# A Helical Minibinder on a Bacteriocin Immunity Protein

A phenylalanine flanked by glycines, on a loop between helices, is the most distinctive residue of this site. The target is a bacteriocin immunity protein from Secundilactobacillus, and the binder is a 93-residue minibinder. All structures and binding effects here are computed, not measured, and may be mistaken.

Target sequence: MYRKKVEAQQIRLLSMINDLLGQNLNPEERIILTTAKKRLERSAYLPSVVGNLRAELTPLAIKRALSKDVGHLYLMINNDEFSHKGFGGGLAFIFAGMFR

Starting binder: SDEEDEVLQLMILISVLLYKLKKASDENEDEILKEIARYLAEIFKKTAPNPKQIRKKYRVVIKEIIKVRGGKDDKKIEKKFMKALKKELKKEK

The loop residue is the target's F87. Binder helix 1 lies along the target's helices and reaches F87, while binder helix 3 meets the neighboring glycines and I94. Each round alters the best design so far. Substituted residues always belong to the binder, and the partners they touch belong to the target.

## The glycine-rich loop and the start of helix 1

Round 1 makes E64→N in helix 3, where the glutamate hydrogen-bonds to the backbone of G88 and G90. The likely reading is no real difference in predicted affinity. The shorter asparagine holds no steady contact, but the binder's K67 gains a salt bridge to the target's D80, which may compensate. The starting design stays.

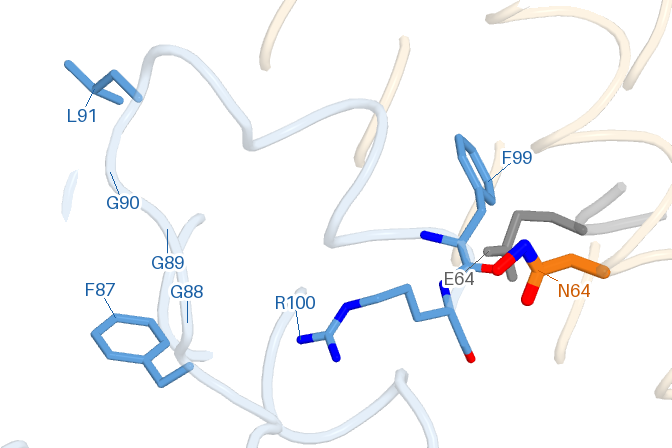
E64→N beside target F87, G88 and G90, with the old side chain gray, the new one orange and target residues blue. The close-ups each come from a single predicted structure, whose polar contacts are dashed; the text goes by what most predictions agree on, which may be fewer bonds.

Round 2 combines L8→V and Q9→D in helix 1. L8 rests against K68, H72 and F95, while Q9 touches R64 and hydrogen-bonds to the L66 backbone. In the model, this mutant looks like a step backward. Its placement on the target is uncertain, so neither shortened side chain can be singled out.

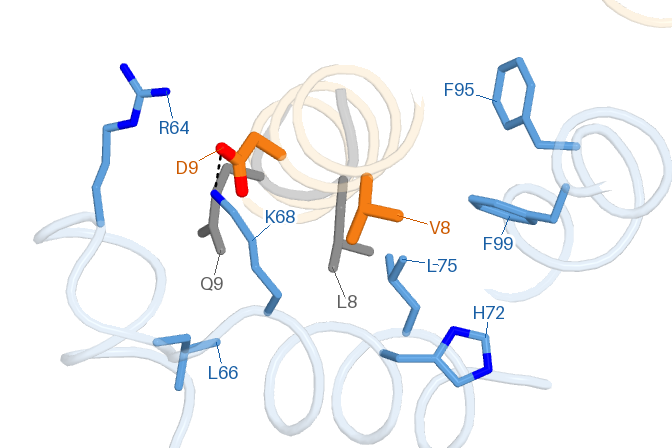
L8→V and Q9→D with target R64, L66, K68, H72 and F95.

Round 3 pairs E4→K, at a residue touching F99, with Q9→S, again at the partner of R64 and L66. Against the target, the variant is predicted to perform worse than the best design so far. No reliable complex emerges. A lysine near the target's K68 might be repelled, but the serine could also be responsible.

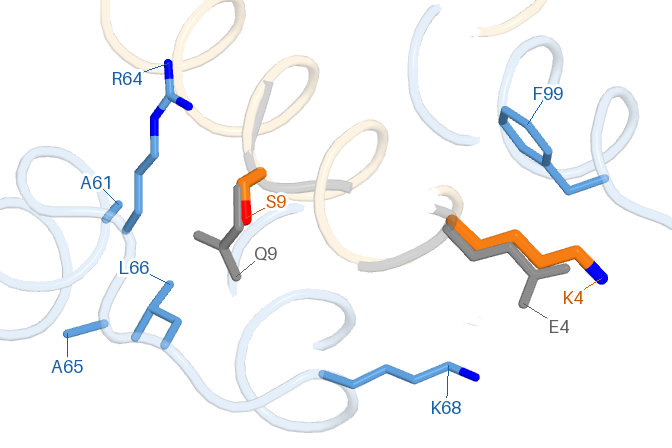
E4→K and Q9→S with target R64, L66, K68 and F99.

Round 4 makes Q9→E and E64→I, replacing the hydrogen-bonding partners of L66 and of the loop glycines. Introduced into this binder, the pair is predicted to be neutral and is not kept. E9 retains only the R64 contact, and I64 settles against F87 and L91. Nonpolar packing may offset the lost hydrogen bonds.

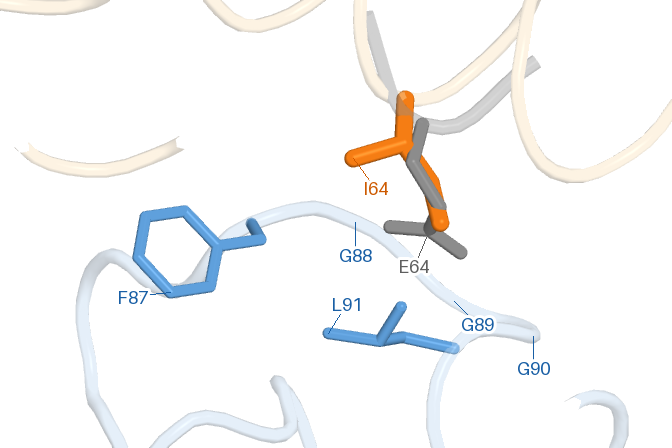
E64→I with target F87, G88, G90 and L91.

Round 5 tries E4→D, shortening the side chain that touches F99. The calculation points to little change in affinity, and the glutamate stays. D4 keeps the charge but has no lasting partner, suggesting that this contact with F99 contributes little.

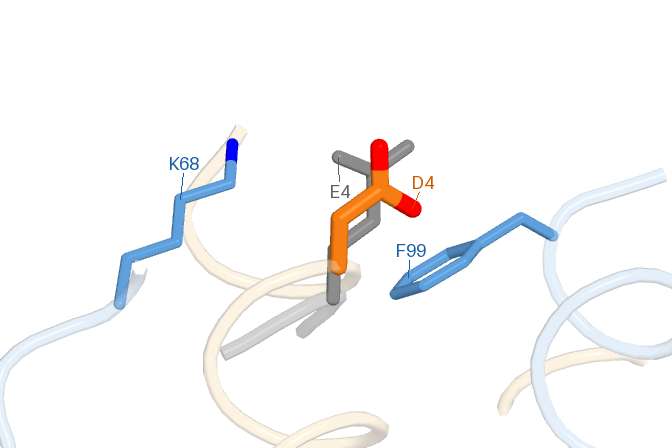
E4→D near target K68 and F99.

## The hydrophobic face around L91 and I94

Round 6 makes I14→M at a helix 1 position that leans on L91. As modelled, the mutant looks like an even trade and is set aside. Methionine reaches L91 too, so either nonpolar shape seems adequate.

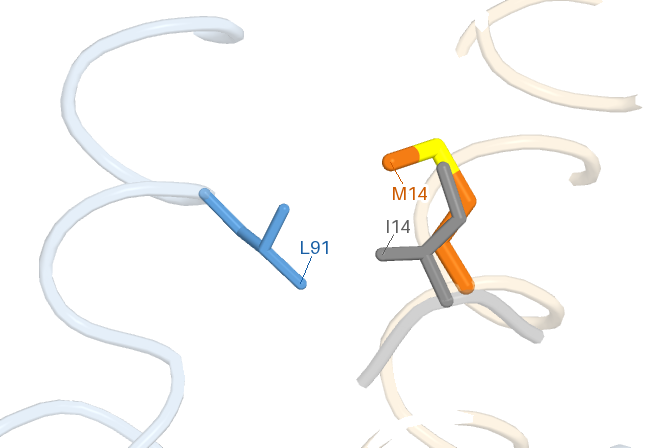
I14→M beside target L91.

Round 7 joins M11→L in helix 1 with K57→S in helix 3. M11 contacts L91, I94 and F95, and K57 lies along I94 and M98. This variant is predicted to bind better and becomes the best design so far. L11 keeps I94 and F95, S57 keeps I94, and the binder's E3, E4 and K22 gain contacts with F99, F95 and F87, respectively. Two shorter, less flexible side chains may let the helices seat differently, although their contributions cannot be separated.

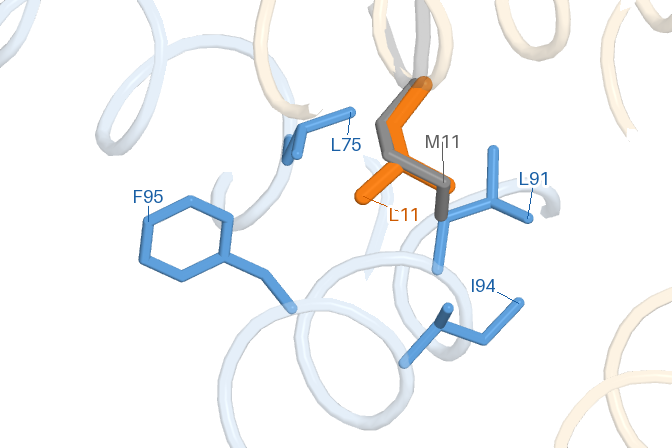
M11→L among target L75, L91, I94 and F95.

## The rim at R64 and K68

Round 8 tests Q9→D alone, at a glutamine that now only grazes R64. The change is computed to be neutral for binding and is not retained. D9 finds no stable partner despite the nearby arginine. Position 9 appears peripheral in this design, and L8→V becomes the likelier cause of the round 2 loss, though the background differs.

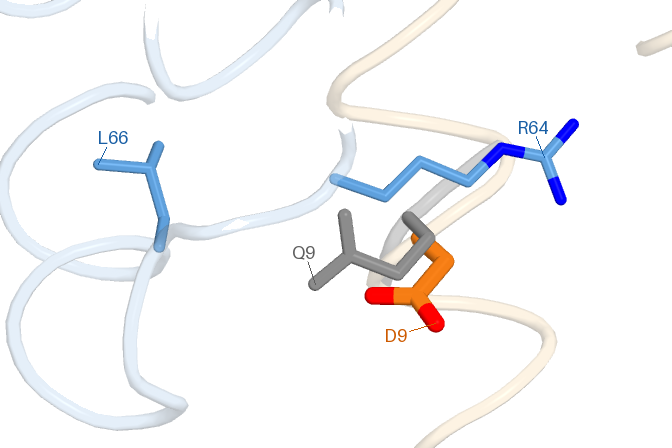
Q9→D near target R64 and L66.

Round 9 makes D5→W, where the helix 1 aspartate has only a faint contact with K68. The prediction is a probable loss of affinity. Tryptophan does lie against S67 and K68, but a large ring may be a poor exchange for a negative charge beside a lysine.

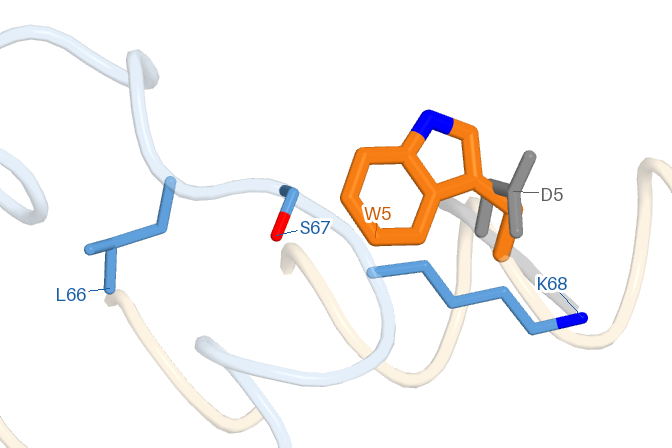
D5→W with target L66, S67 and K68.

## The pocket by L75 and the contact with G90

Round 10 combines I12→E and S57→P. I12 nestles among A61, G71 and L75, and S57 touches I94. The modelled mutant looks like a large step backward, with no dependable binding arrangement. Either substitution could explain this: glutamate brings charge into a nonpolar pocket, and proline tends to disrupt a helix.

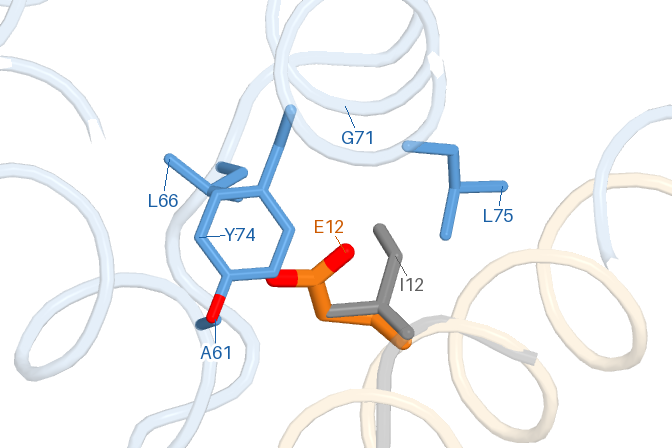
I12→E, with the variant laid onto the earlier design's pose, among target A61, G71, Y74 and L75.

Round 11 makes L8→Y, at the residue against K68, H72 and F95, and V60→A, at a helix 3 residue against G90 and I94. The variant is predicted to perform far worse than the best design so far. Its position is unresolved. Tyrosine may crowd one contact while alanine underfills the other.

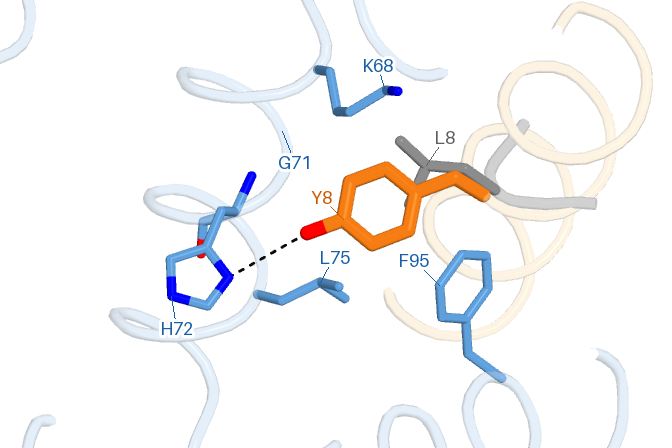
L8→Y with target K68, H72, L75 and F95.

Round 12 pairs E4→K with V60→A. E4 now touches F95 and F99, and V60 still meets G90 and I94. Together the substitutions are a predicted setback for binding. K4 has no steady partner, A60 reaches only G90, and the binder's Y19 and K22 lose F87. Charge reversal and thinner packing are both plausible causes.

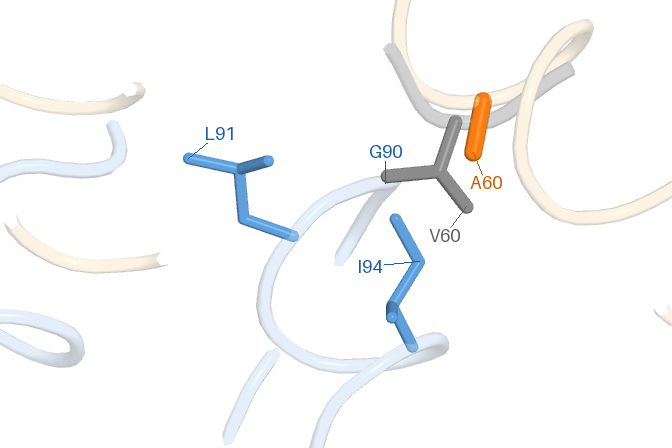
V60→A beside target G90, L91 and I94.

Round 13 makes L8→F and I12→T, one helical turn apart. L8 contacts K68, H72 and F95, and I12 fills the pocket by A61, G71 and L75. The computed result is a large loss in affinity, without a trustworthy complex. The ring may be too bulky, the threonine too polar, or both.

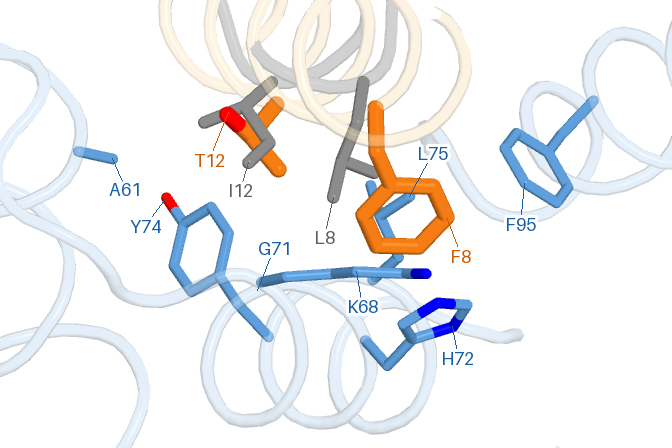
L8→F and I12→T with target A61, K68, G71, H72, L75 and F95.

Round 14 combines Q9→L and V61→I. Q9 only brushes R64, and the binder's V61 in helix 3 scarcely reaches L91 and I94. In the prediction, this mutant looks like a step backward. L9 now rests on R64 and I61 on I94, so the added contacts do not explain the loss.

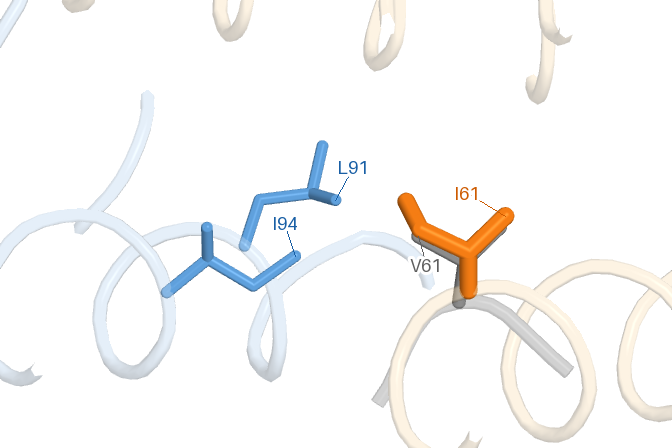
V61→I near target L91 and I94.

## The surface at I62 and Y74

Round 15 tries V16→A in helix 1, where the valine touches the target's A61 and I62. The variant is predicted to bind far better and becomes the best design so far. A16 meets I62 and Y74, the binder's L13 and L17 gain contact with I62, and its Y19 reaches R54. The branched valine probably holds the helix slightly away, whereas alanine, which also favors helices, lets its neighbors close in.

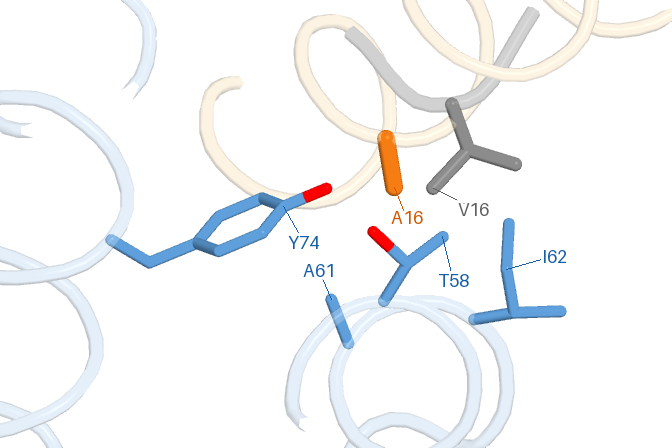
V16→A among target T58, A61, I62 and Y74.

Round 16 makes A16→S, adding a hydroxyl to the side chain against I62 and Y74. This is a predicted setback for binding, and alanine stays. Serine only skims T58, A61, I62 and Y74, and the binder's L17 and K20 lose I62. Small size alone seems insufficient, perhaps because a hydroxyl is costly to bury here.

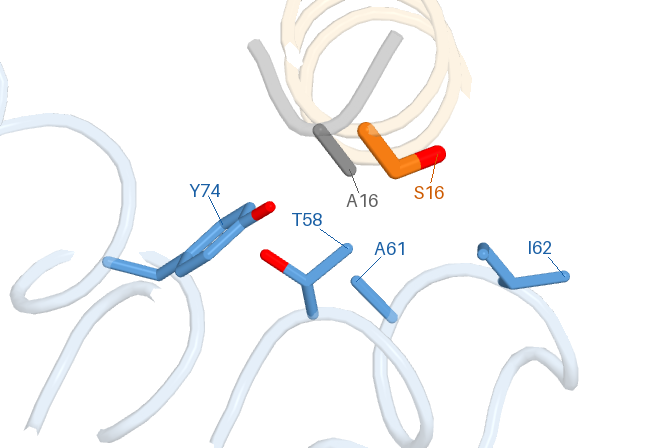
A16→S among target T58, A61, I62 and Y74.

## The aromatic residues F95 and F87

Round 17 tests L8→N, at a leucine that now touches K68 and H72 but no longer F95. The model indicates a probable gain in affinity, making this the best design so far. N8 contacts F95, while the binder's L11 gains L75 and its K22 regains F87. A compact polar side chain may suit this partly polar edge, although no new hydrogen bond accounts for the gain.

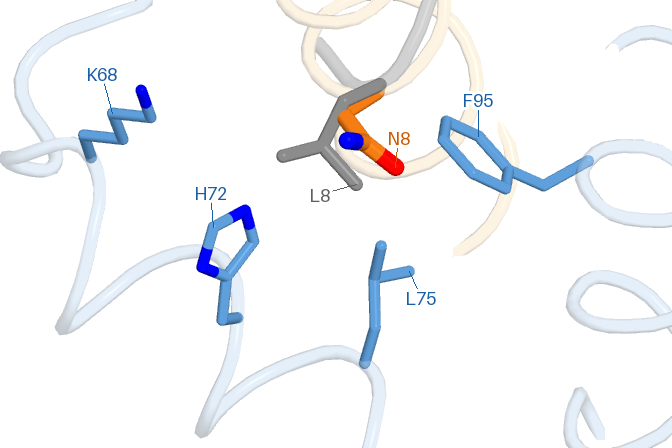
L8→N with target K68, H72, L75 and F95.

Round 18 combines Y19→N and V60→A. Y19 in helix 1 spans R54, A55, T58 and F87, and V60 lies against G90 and I94. As computed, the mutant looks like a step backward. N19 keeps R54 and hydrogen-bonds to Y74 and N78, A60 touches only I94, and the binder's L18 loses F87. The new bonds apparently fail to repay the packing lost at one or both positions.

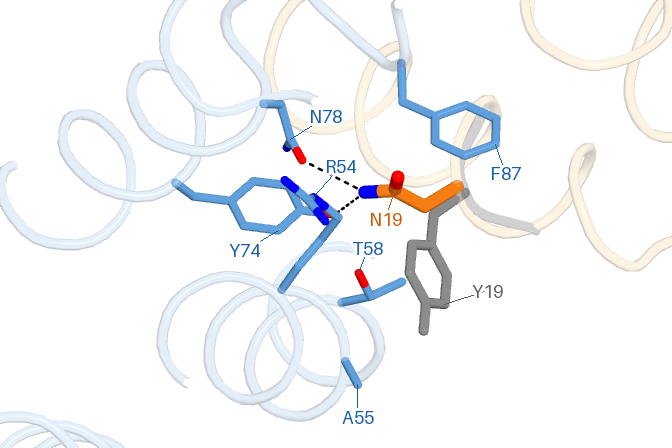
Y19→N with target R54, A55, T58, Y74, N78 and F87.

## The whole interface

The best design overall comes from round 17 and carries L8→N, M11→L, V16→A and K57→S. It is predicted to bind far better than the starting design, with a confidently modelled interface.

Final binder: SDEEDEVNQLLILISALLYKLKKASDENEDEILKEIARYLAEIFKKTAPNPKQIRKSYRVVIKEIIKVRGGKDDKKIEKKFMKALKKELKKEK

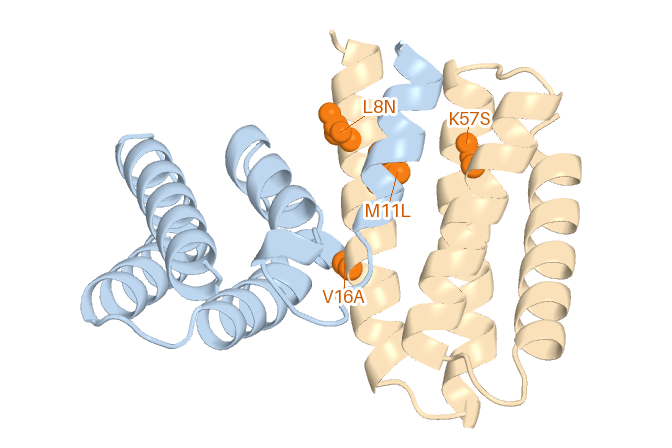
The final complex, with the target pale blue, the binder pale orange and side chains that differ from the start as orange spheres.

The predictions favor a closely seated helix 1 with a nonpolar center. Binder L11 covers the target's L75, I94 and F95, I12 occupies the pocket by A61 and G71, and S15 hydrogen-bonds to N78. Position 16 has the clearest preference, for a side chain both small and nonpolar, with alanine ahead of valine and serine. At the edges, asparagine is favored over leucine at position 8, and aspartate over tryptophan at position 5, where it forms a salt bridge with the target's K68.

Around the target's F87, the favored design keeps the broad ring of Y19, while V60 covers G90 and I94 and S57 touches I94. Positions 9, 14 and 64 tolerate some variation. The predictions discourage aromatic residues at 8, polar residues at 12, lysine at 4, asparagine at 19, proline at 57 and alanine at 60, although each appears only alongside another substitution. On this target, fit appears to matter more than bulk, since every substitution carried forward makes a side chain smaller.